Target, an EthD domain-containing protein from Chloroflexota: MIRVIVAYPHESGKKFDWDYYLNTHGPLVNQHLGNRGLVKIEVDKGISAADPSQAAPFVAIAYLTFNTVEEVHKGFKAAGREIMGDIPNFTDIKPTISISEIV

Starting binder, a nanobody (VHH): EVQLQASGGGFVQPGGSLRLSCAASGSPISKIAVGWFRQAPGKEREFVSAISGNGRNISYYADSVKGRFTISRDNSKNTVYLQMNSLRAEDTATYYCAPPFVTFLNRGYDYWGQGTQVTVSS

The predicted pose of the binder on its target:
Amino acid sequence: MIRVIVAYPHESGKKFDWDYYLNTHGPLVNQHLGNRGLVKIEVDKGISAADPSQAAPFVAIAYLTFNTVEEVHKGFKAAGREIMGDIPNFTDIKPTISISEIV
Amino acid sequence: EVQLQASGGGFVQPGGSLRLSCAASGSPISKIAVGWFRQAPGKEREFVSAISGNGRNISYYADSVKGRFTISRDNSKNTVYLQMNSLRAEDTATYYCAPPFVTFLNRGYDYWGQGTQVTVSS
Repeated sequence: MIRVIVAYPHESGKKFDWDYYLNTHGPLVNQHLGNRGLVKIEVDKGISAADPSQAAPFVAIAYLTFNTVEEVHKGFKAAGREIMGDIPNFTDIKPTISISEIV
Repeated sequence: EVQLQASGGGFVQPGGSLRLSCAASGSPISKIAVGWFRQAPGKEREFVSAISGNGRNISYYADSVKGRFTISRDNSKNTVYLQMNSLRAEDTATYYCAPPFVTFLNRGYDYWGQGTQVTVSS
């Protein structure tokens, strides 16, 4: 199984619209990827760094689970422009993306 | 905590129609996006349709069901519906309703639930 992390770093002065993210972006991602190998999307909201007095390093982290890396590449090729093009509608943060094998 | 329960499945002939229900408890259905997913035996679970929450009422469809299925929300009944028309054998599956994102809510429970069986006889 493959995990794609889409992490939104915490940056002072940047916005993250949680209502849009959960209610519009999530369905959009499922519409584009849900028949292209996407198994599930999990999302976490940042609380703090390890030191609870410090801001979390990430406002949000999304975890997209896929069956194979080939499906990840095909899905991003087919729908990446649409999905990434929606990001400005909920945040001005540039996400960090990584693709990993679940061990 | 929101719990979603799918129902309304059944046996139908090709070309027939069914309406599935996704009833919410614990929170208003109006506040959340709801997705429909399906899984046929021996196949992977796939996306079918979704509707946005919080008054946005934007509908999303997989290409395979566009023009045949319609998703809607009735806040007074705390329920999302999936109207399935022009059913085909390929639509035979267990149908699940769930939020498009898995959040903290379902760590200790089956996220997908029991689902509801739709069988389109050839």

The site combines a helical stretch of the target, roughly D19 to G34, with a neighboring strand, V39 to V43. The nanobody's CDR1 and CDR2 sit around target D19 and N23, its framework residues F47 and Y60 lie farther along the helix, and CDR3 pairs with the strand. Numbering is sequential along each chain and follows no antibody scheme. All structures and binding outcomes here come from computational predictions of the interface, not from measurements.

## Step 1: CDR1 and CDR3

With K31R+F104L+R107N, predicted affinity falls sharply. The variant cannot be placed reliably on the target, so only the old contacts offer clues. Binder K31 and F104 were scarcely engaged, whereas R107 formed a salt bridge with target D44. Asparagine lacks that charge, but the three effects cannot be separated.

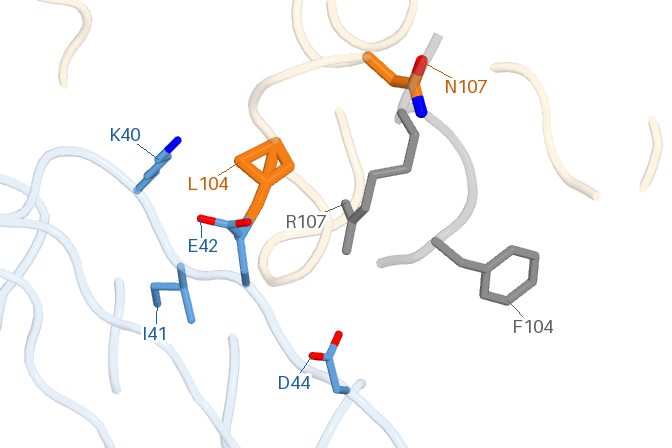
R107N and F104L near target K40, I41, E42 and D44, with old side chains gray, new ones orange and target residues blue. In every panel, a dashed line is a polar contact in that particular model; a bond that most other predictions lack is treated as absent in the text.

## Step 2: CDR3 hydrophobics

F101V+V102M+L105Y sends computed binding up by a wide margin and becomes the parent sequence. Binder residue 101 sits between helix and strand, where valine gives up target Y21 but still meets L22, G26, I41 and V43. The smaller side chain may let the loop settle more comfortably. Binder M102 keeps the backbone hydrogen bonds to target I41 and V43 and reaches K40 as well as E42. Binder R107 gains a bond to the target V43 backbone, while the new Y105 has no consistent partner.

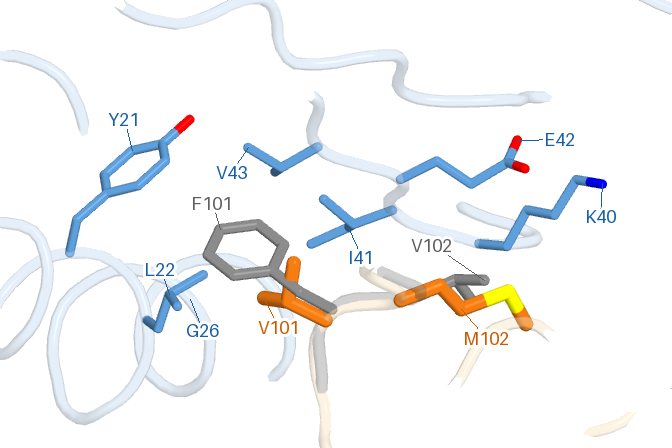
F101V and V102M among target Y21, L22, G26 and K40 to V43.

## Step 3: Positions 54, 102 and 107

N54G+M102F+R107N is predicted to be neutral, and the parent sequence stays. Binder G54 loses the hydrogen bond to target D19, F102 retains the strand pairing and K40 contact, and N107 forfeits salt bridges to target E42 and D44. New contacts from CDR1 and CDR2 to the helix may offset those losses.

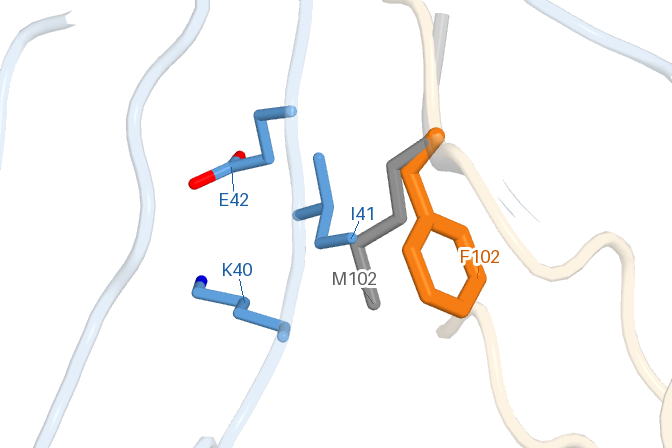
M102F beside target K40, I41 and E42.

## Step 4: Two asparagines

Predicted affinity rises with N54G+N106R, and both mutations are carried forward. Binder R106 makes no lasting contact, and R107 loses its bond to target V43. As in step 3, G54 largely releases target D19 while other residues engage the helix: binder A33 meets target P27, binder R56 meets target T24, and binder G53 bonds backbone to backbone with target N23. This recurrence suggests that glycine's flexibility improves the loop's fit.

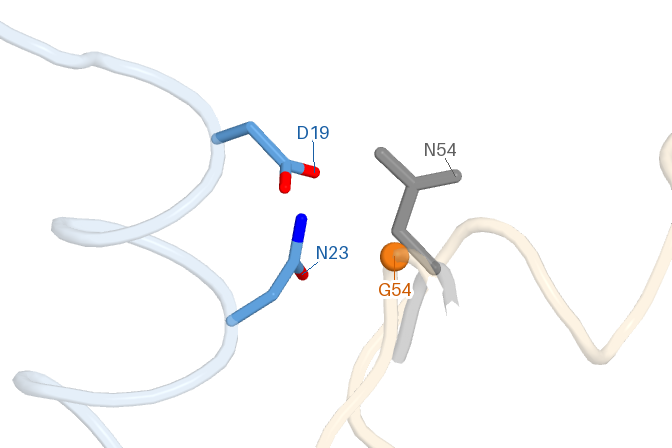
N54G near target D19 and N23.

## Step 5: Charges in CDR2

G53R+G54D+R56L is predicted to be strongly deleterious. Binder R53 takes over the salt bridge to target D19, but without glycine's backbone bond to N23. Binder L56 only grazes the helix where arginine lay against target Y20 and T24, and the new D54 finds no partner. CDR1 loses contacts too, so keeping a salt bridge is apparently not enough.

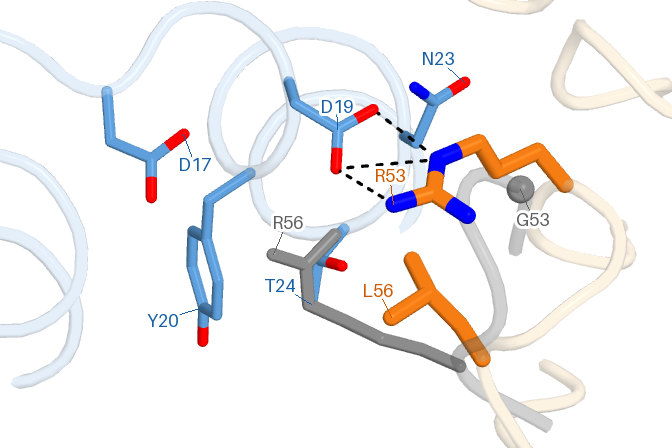
R56L and G53R around target D17, D19, Y20, N23 and T24.

## Step 6: Beside target N23

Computed binding goes down steeply with A33E+G53M, and no dependable complex emerges. In the parent sequence, both small residues hydrogen-bond to target N23 through their backbones, and the alanine also rests on N23 and P27. Longer side chains, one of them charged, probably obstruct this close approach.

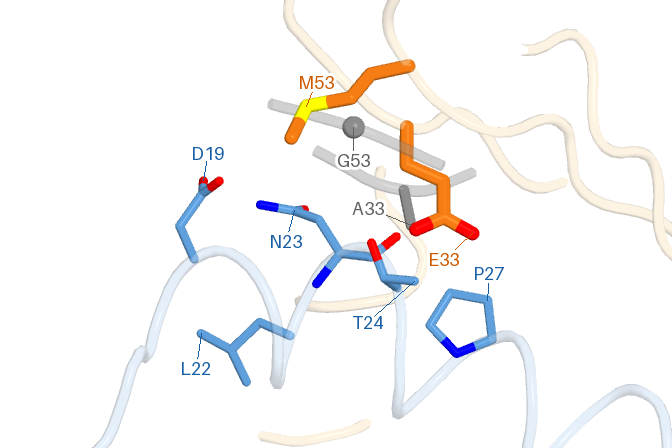
A33E and G53M with target D19, L22, N23, T24 and P27.

## Step 7: Positions 31, 101 and 107

For K31R+V101F+R107N, predicted affinity falls a long way. Binder R31 preserves the backbone bond to target N23, while N107 drops both salt bridges. Binder F101 reaches target Y21 again, but its neighbor M102 loses target K40 and the backbone bond to I41. The larger ring may be levering CDR3 off the strand.

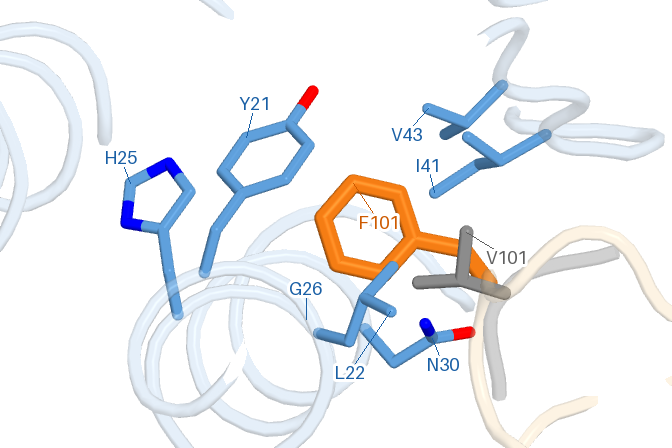
V101F amid target Y21, L22, G26, I41 and V43.

## Step 8: Aliphatic substitutions

S52L+V101A+R107I is predicted to be highly deleterious. There is no trustworthy model of this complex, so any explanation is tentative. Leucine adds bulk close to target N23 and T24, alanine may underfill the hydrophobic patch that binder V101 occupied, and isoleucine cannot form salt bridges with target E42 and D44.

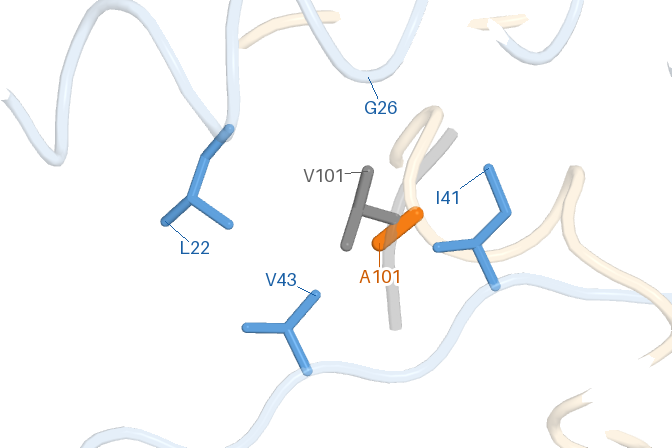
V101A laid onto the parent sequence's pose, with target L22, G26, I41 and V43.

## Step 9: All three loops

Computed binding goes down with I32A+G53T+F104L. Binder residues 32 and 104 had only marginal contacts to lose. Binder T53 touches target N23 but lacks glycine's backbone bond, and CDR1 loses a bond to N23 and its contact with P27. The same losses accompanied G53R, suggesting that a side chain here holds both loops away from the helix.

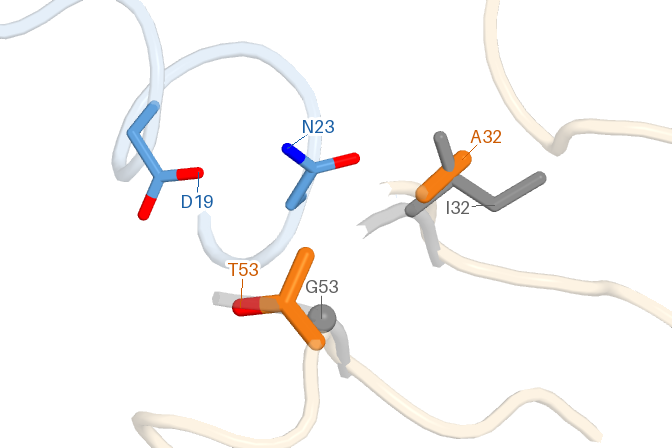
G53T and I32A near target D19 and N23.

## Step 10: A glycine and a proline

G53F+P100S brings a large fall in predicted affinity and leaves the binding mode uncertain. Binder P100 had rested against target P27, with its backbone bonded to N30. Serine offers less nonpolar surface and less rigidity, though a ring at binder position 53 could be disruptive by itself.

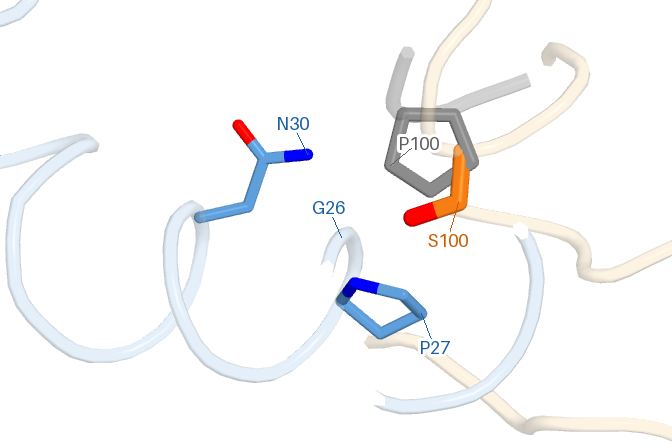
P100S beside target G26, P27 and N30.

## Step 11: Positions 31, 101 and 102

With K31R+V101F+M102V, computed binding goes down markedly. Binder R31 again keeps its bond to target N23, and F101 again adds target Y21. Binder V102, however, holds none of methionine's strand contacts. As in step 7, phenylalanine comes with poorer pairing next door, which argues for valine at 101 without isolating its effect.

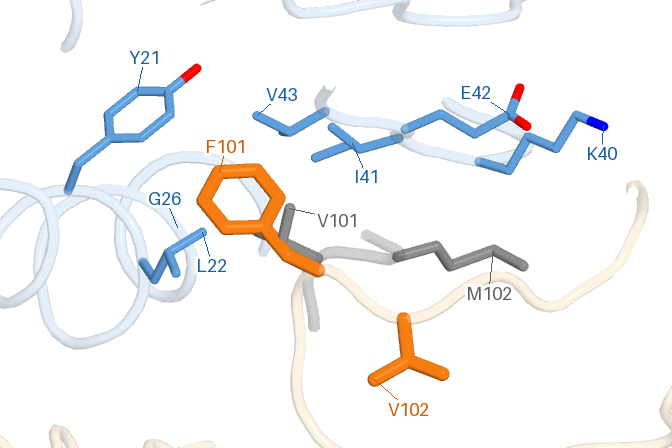
V101F and M102V with target Y21, L22, G26 and K40 to V43.

## Step 12: Along CDR3

M102P+R107G+Y109K is predicted to be beneficial and becomes the parent sequence. Proline has no amide hydrogen to donate, and binder position 102 loses its pairing with target I41 and V43. Binder G107 abandons the salt bridges, and position 109 stays uninvolved.

Other residues now hold the strand. Binder T103 pairs with target I41, F104 lies against target K40, and both Y105 and R106 bond to the backbone of target V39. Proline and glycine plausibly reshape the loop into an arrangement that outweighs the losses, which include binder F47's contact with target G34.

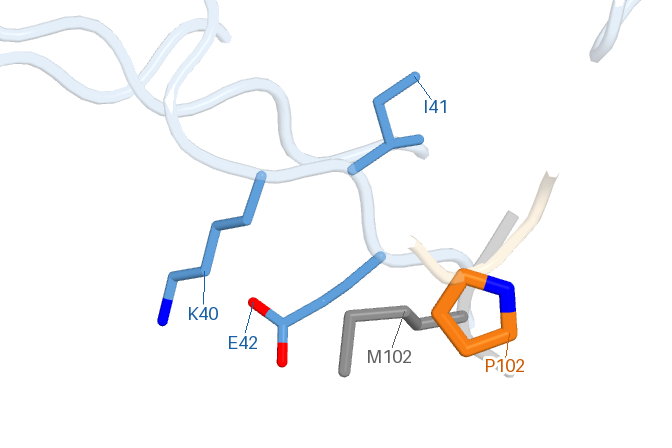
M102P next to target K40, I41 and E42.

## Step 13: Positions 103 to 105

Predicted affinity falls with T103V+F104G+Y105L. Binder V103 touches target L22 instead of pairing with I41, and G104 has no side chain to offer target K40. Leucine loses tyrosine's hydrogen bond to target N30 and its contacts with G34, L38 and V39. Binder R106 also lets go of target V39 and N67, so the segment seems to disengage as a unit, although framework E44 picks up a bond to target N67.

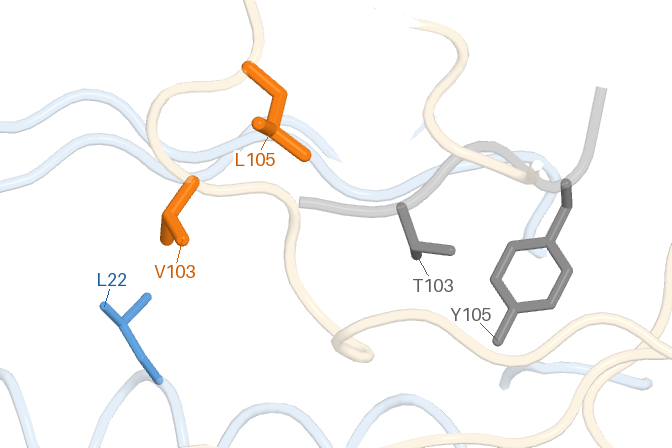
Y105L and T103V with target L22, the previous binder laid onto the new pose.

## Step 14: Positions 32, 100 and 103

I32Y+P100I+T103V drives computed binding far down. Binder Y32 remains peripheral, and V103 keeps its pairing with target I41 this time, so valine can support that bond. Binder I100 covers target G26, P27 and N30 but loses the backbone bond to N30. Binder K31 and R56 each lose a helix contact as well, hinting that the nanobody sits less well there.

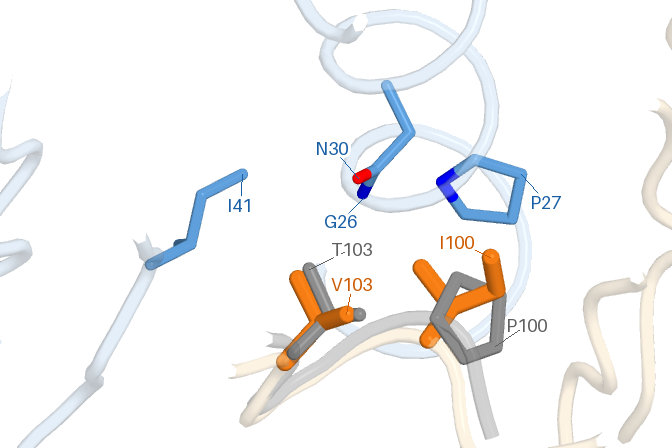
P100I and T103V near target G26, P27, N30 and I41.

## Step 15: Larger side chains

S52Y+G54I+F104Y is predicted to be severely deleterious, and no convincing bound arrangement is found. Binder S52 and G54 only brushed the helix, but that need not mean there is room for bulk. Isoleucine also restricts the backbone far more than glycine does. The effect of the added hydroxyl at binder position 104, beside target K40, is unresolved.

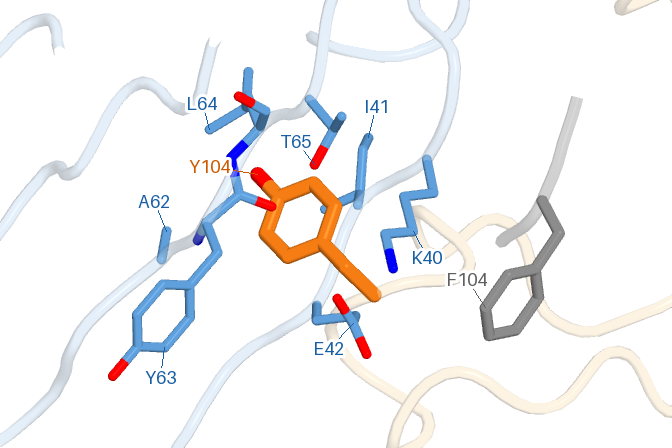
F104Y laid onto the parent sequence's pose, with target K40 to E42 and A62 to T65.

## Step 16: Positions 54, 100 and 104

With G54N+P100F+F104L, predicted affinity falls heavily. Binder N54 regains its hydrogen bond to target D19, but L104 leaves target K40, and F100, like isoleucine before it, loses the backbone bond to target N30. The nanobody shifts, and its K31, A33 and R56 each shed a helix contact. New packing against target L22 and G34 evidently does not compensate.

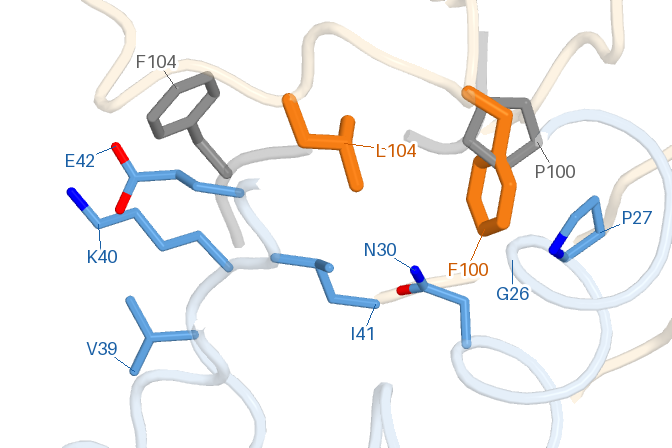
P100F and F104L with target G26, P27, N30 and V39 to E42.

## The resulting design

The best design is that of step 12, with predicted affinity far above the starting nanobody's. It carries N54G+F101V+V102P+L105Y+N106R+R107G+Y109K.

Its sequence: EVQLQASGGGFVQPGGSLRLSCAASGSPISKIAVGWFRQAPGKEREFVSAISGGGRNISYYADSVKGRFTISRDNSKNTVYLQMNSLRAEDTATYYCAPPVPTFYRGGKDYWGQGTQVTVSS

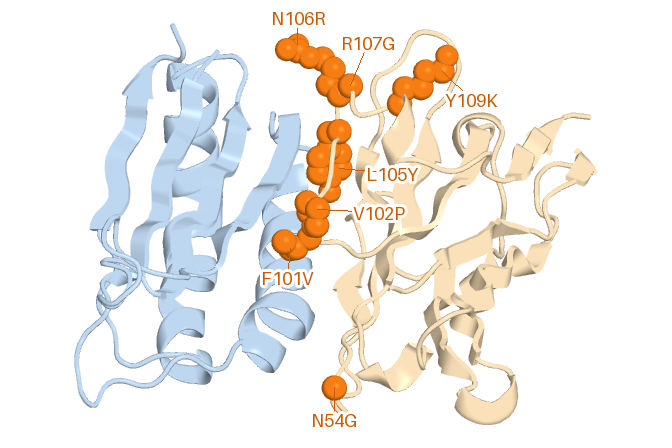
The whole final complex, with the target pale blue, the binder pale orange and side chains that differ from the start as orange spheres.

## What this target wants

Because mutations always come in groups here, preferences at single positions are inferences. Along the helix, the predictions favor small binder residues that let the backbone approach: A33 and G53 at target N23, with a flexible G54 alongside. Binder R56 supplies both a charge for target D19 and a long side chain for Y20 and T24. Framework aromatics F47 and Y60, never varied, cover the helix around target P27 to Q31.

In CDR3, the predictions favor proline at 100 against target P27 and a compact hydrophobic valine at 101 between helix and strand. The strand calls for backbone partners, best supplied here by binder T103, Y105 and R106 in a loop containing P102 and G107. Aromatic side chains complete the fit, with binder F104 on target K40 and binder Y105 reaching target N30 and L38. Salt bridges to target E42 and D44 are dispensable in that arrangement.

The predictions disfavor added bulk at binder positions 33 and 52 to 54, replacement of P100, phenylalanine at 101, and removal of the aromatic pair at 104 and 105. Extra side-chain contact is generally a poor trade here when it costs backbone hydrogen bonds that are not replaced.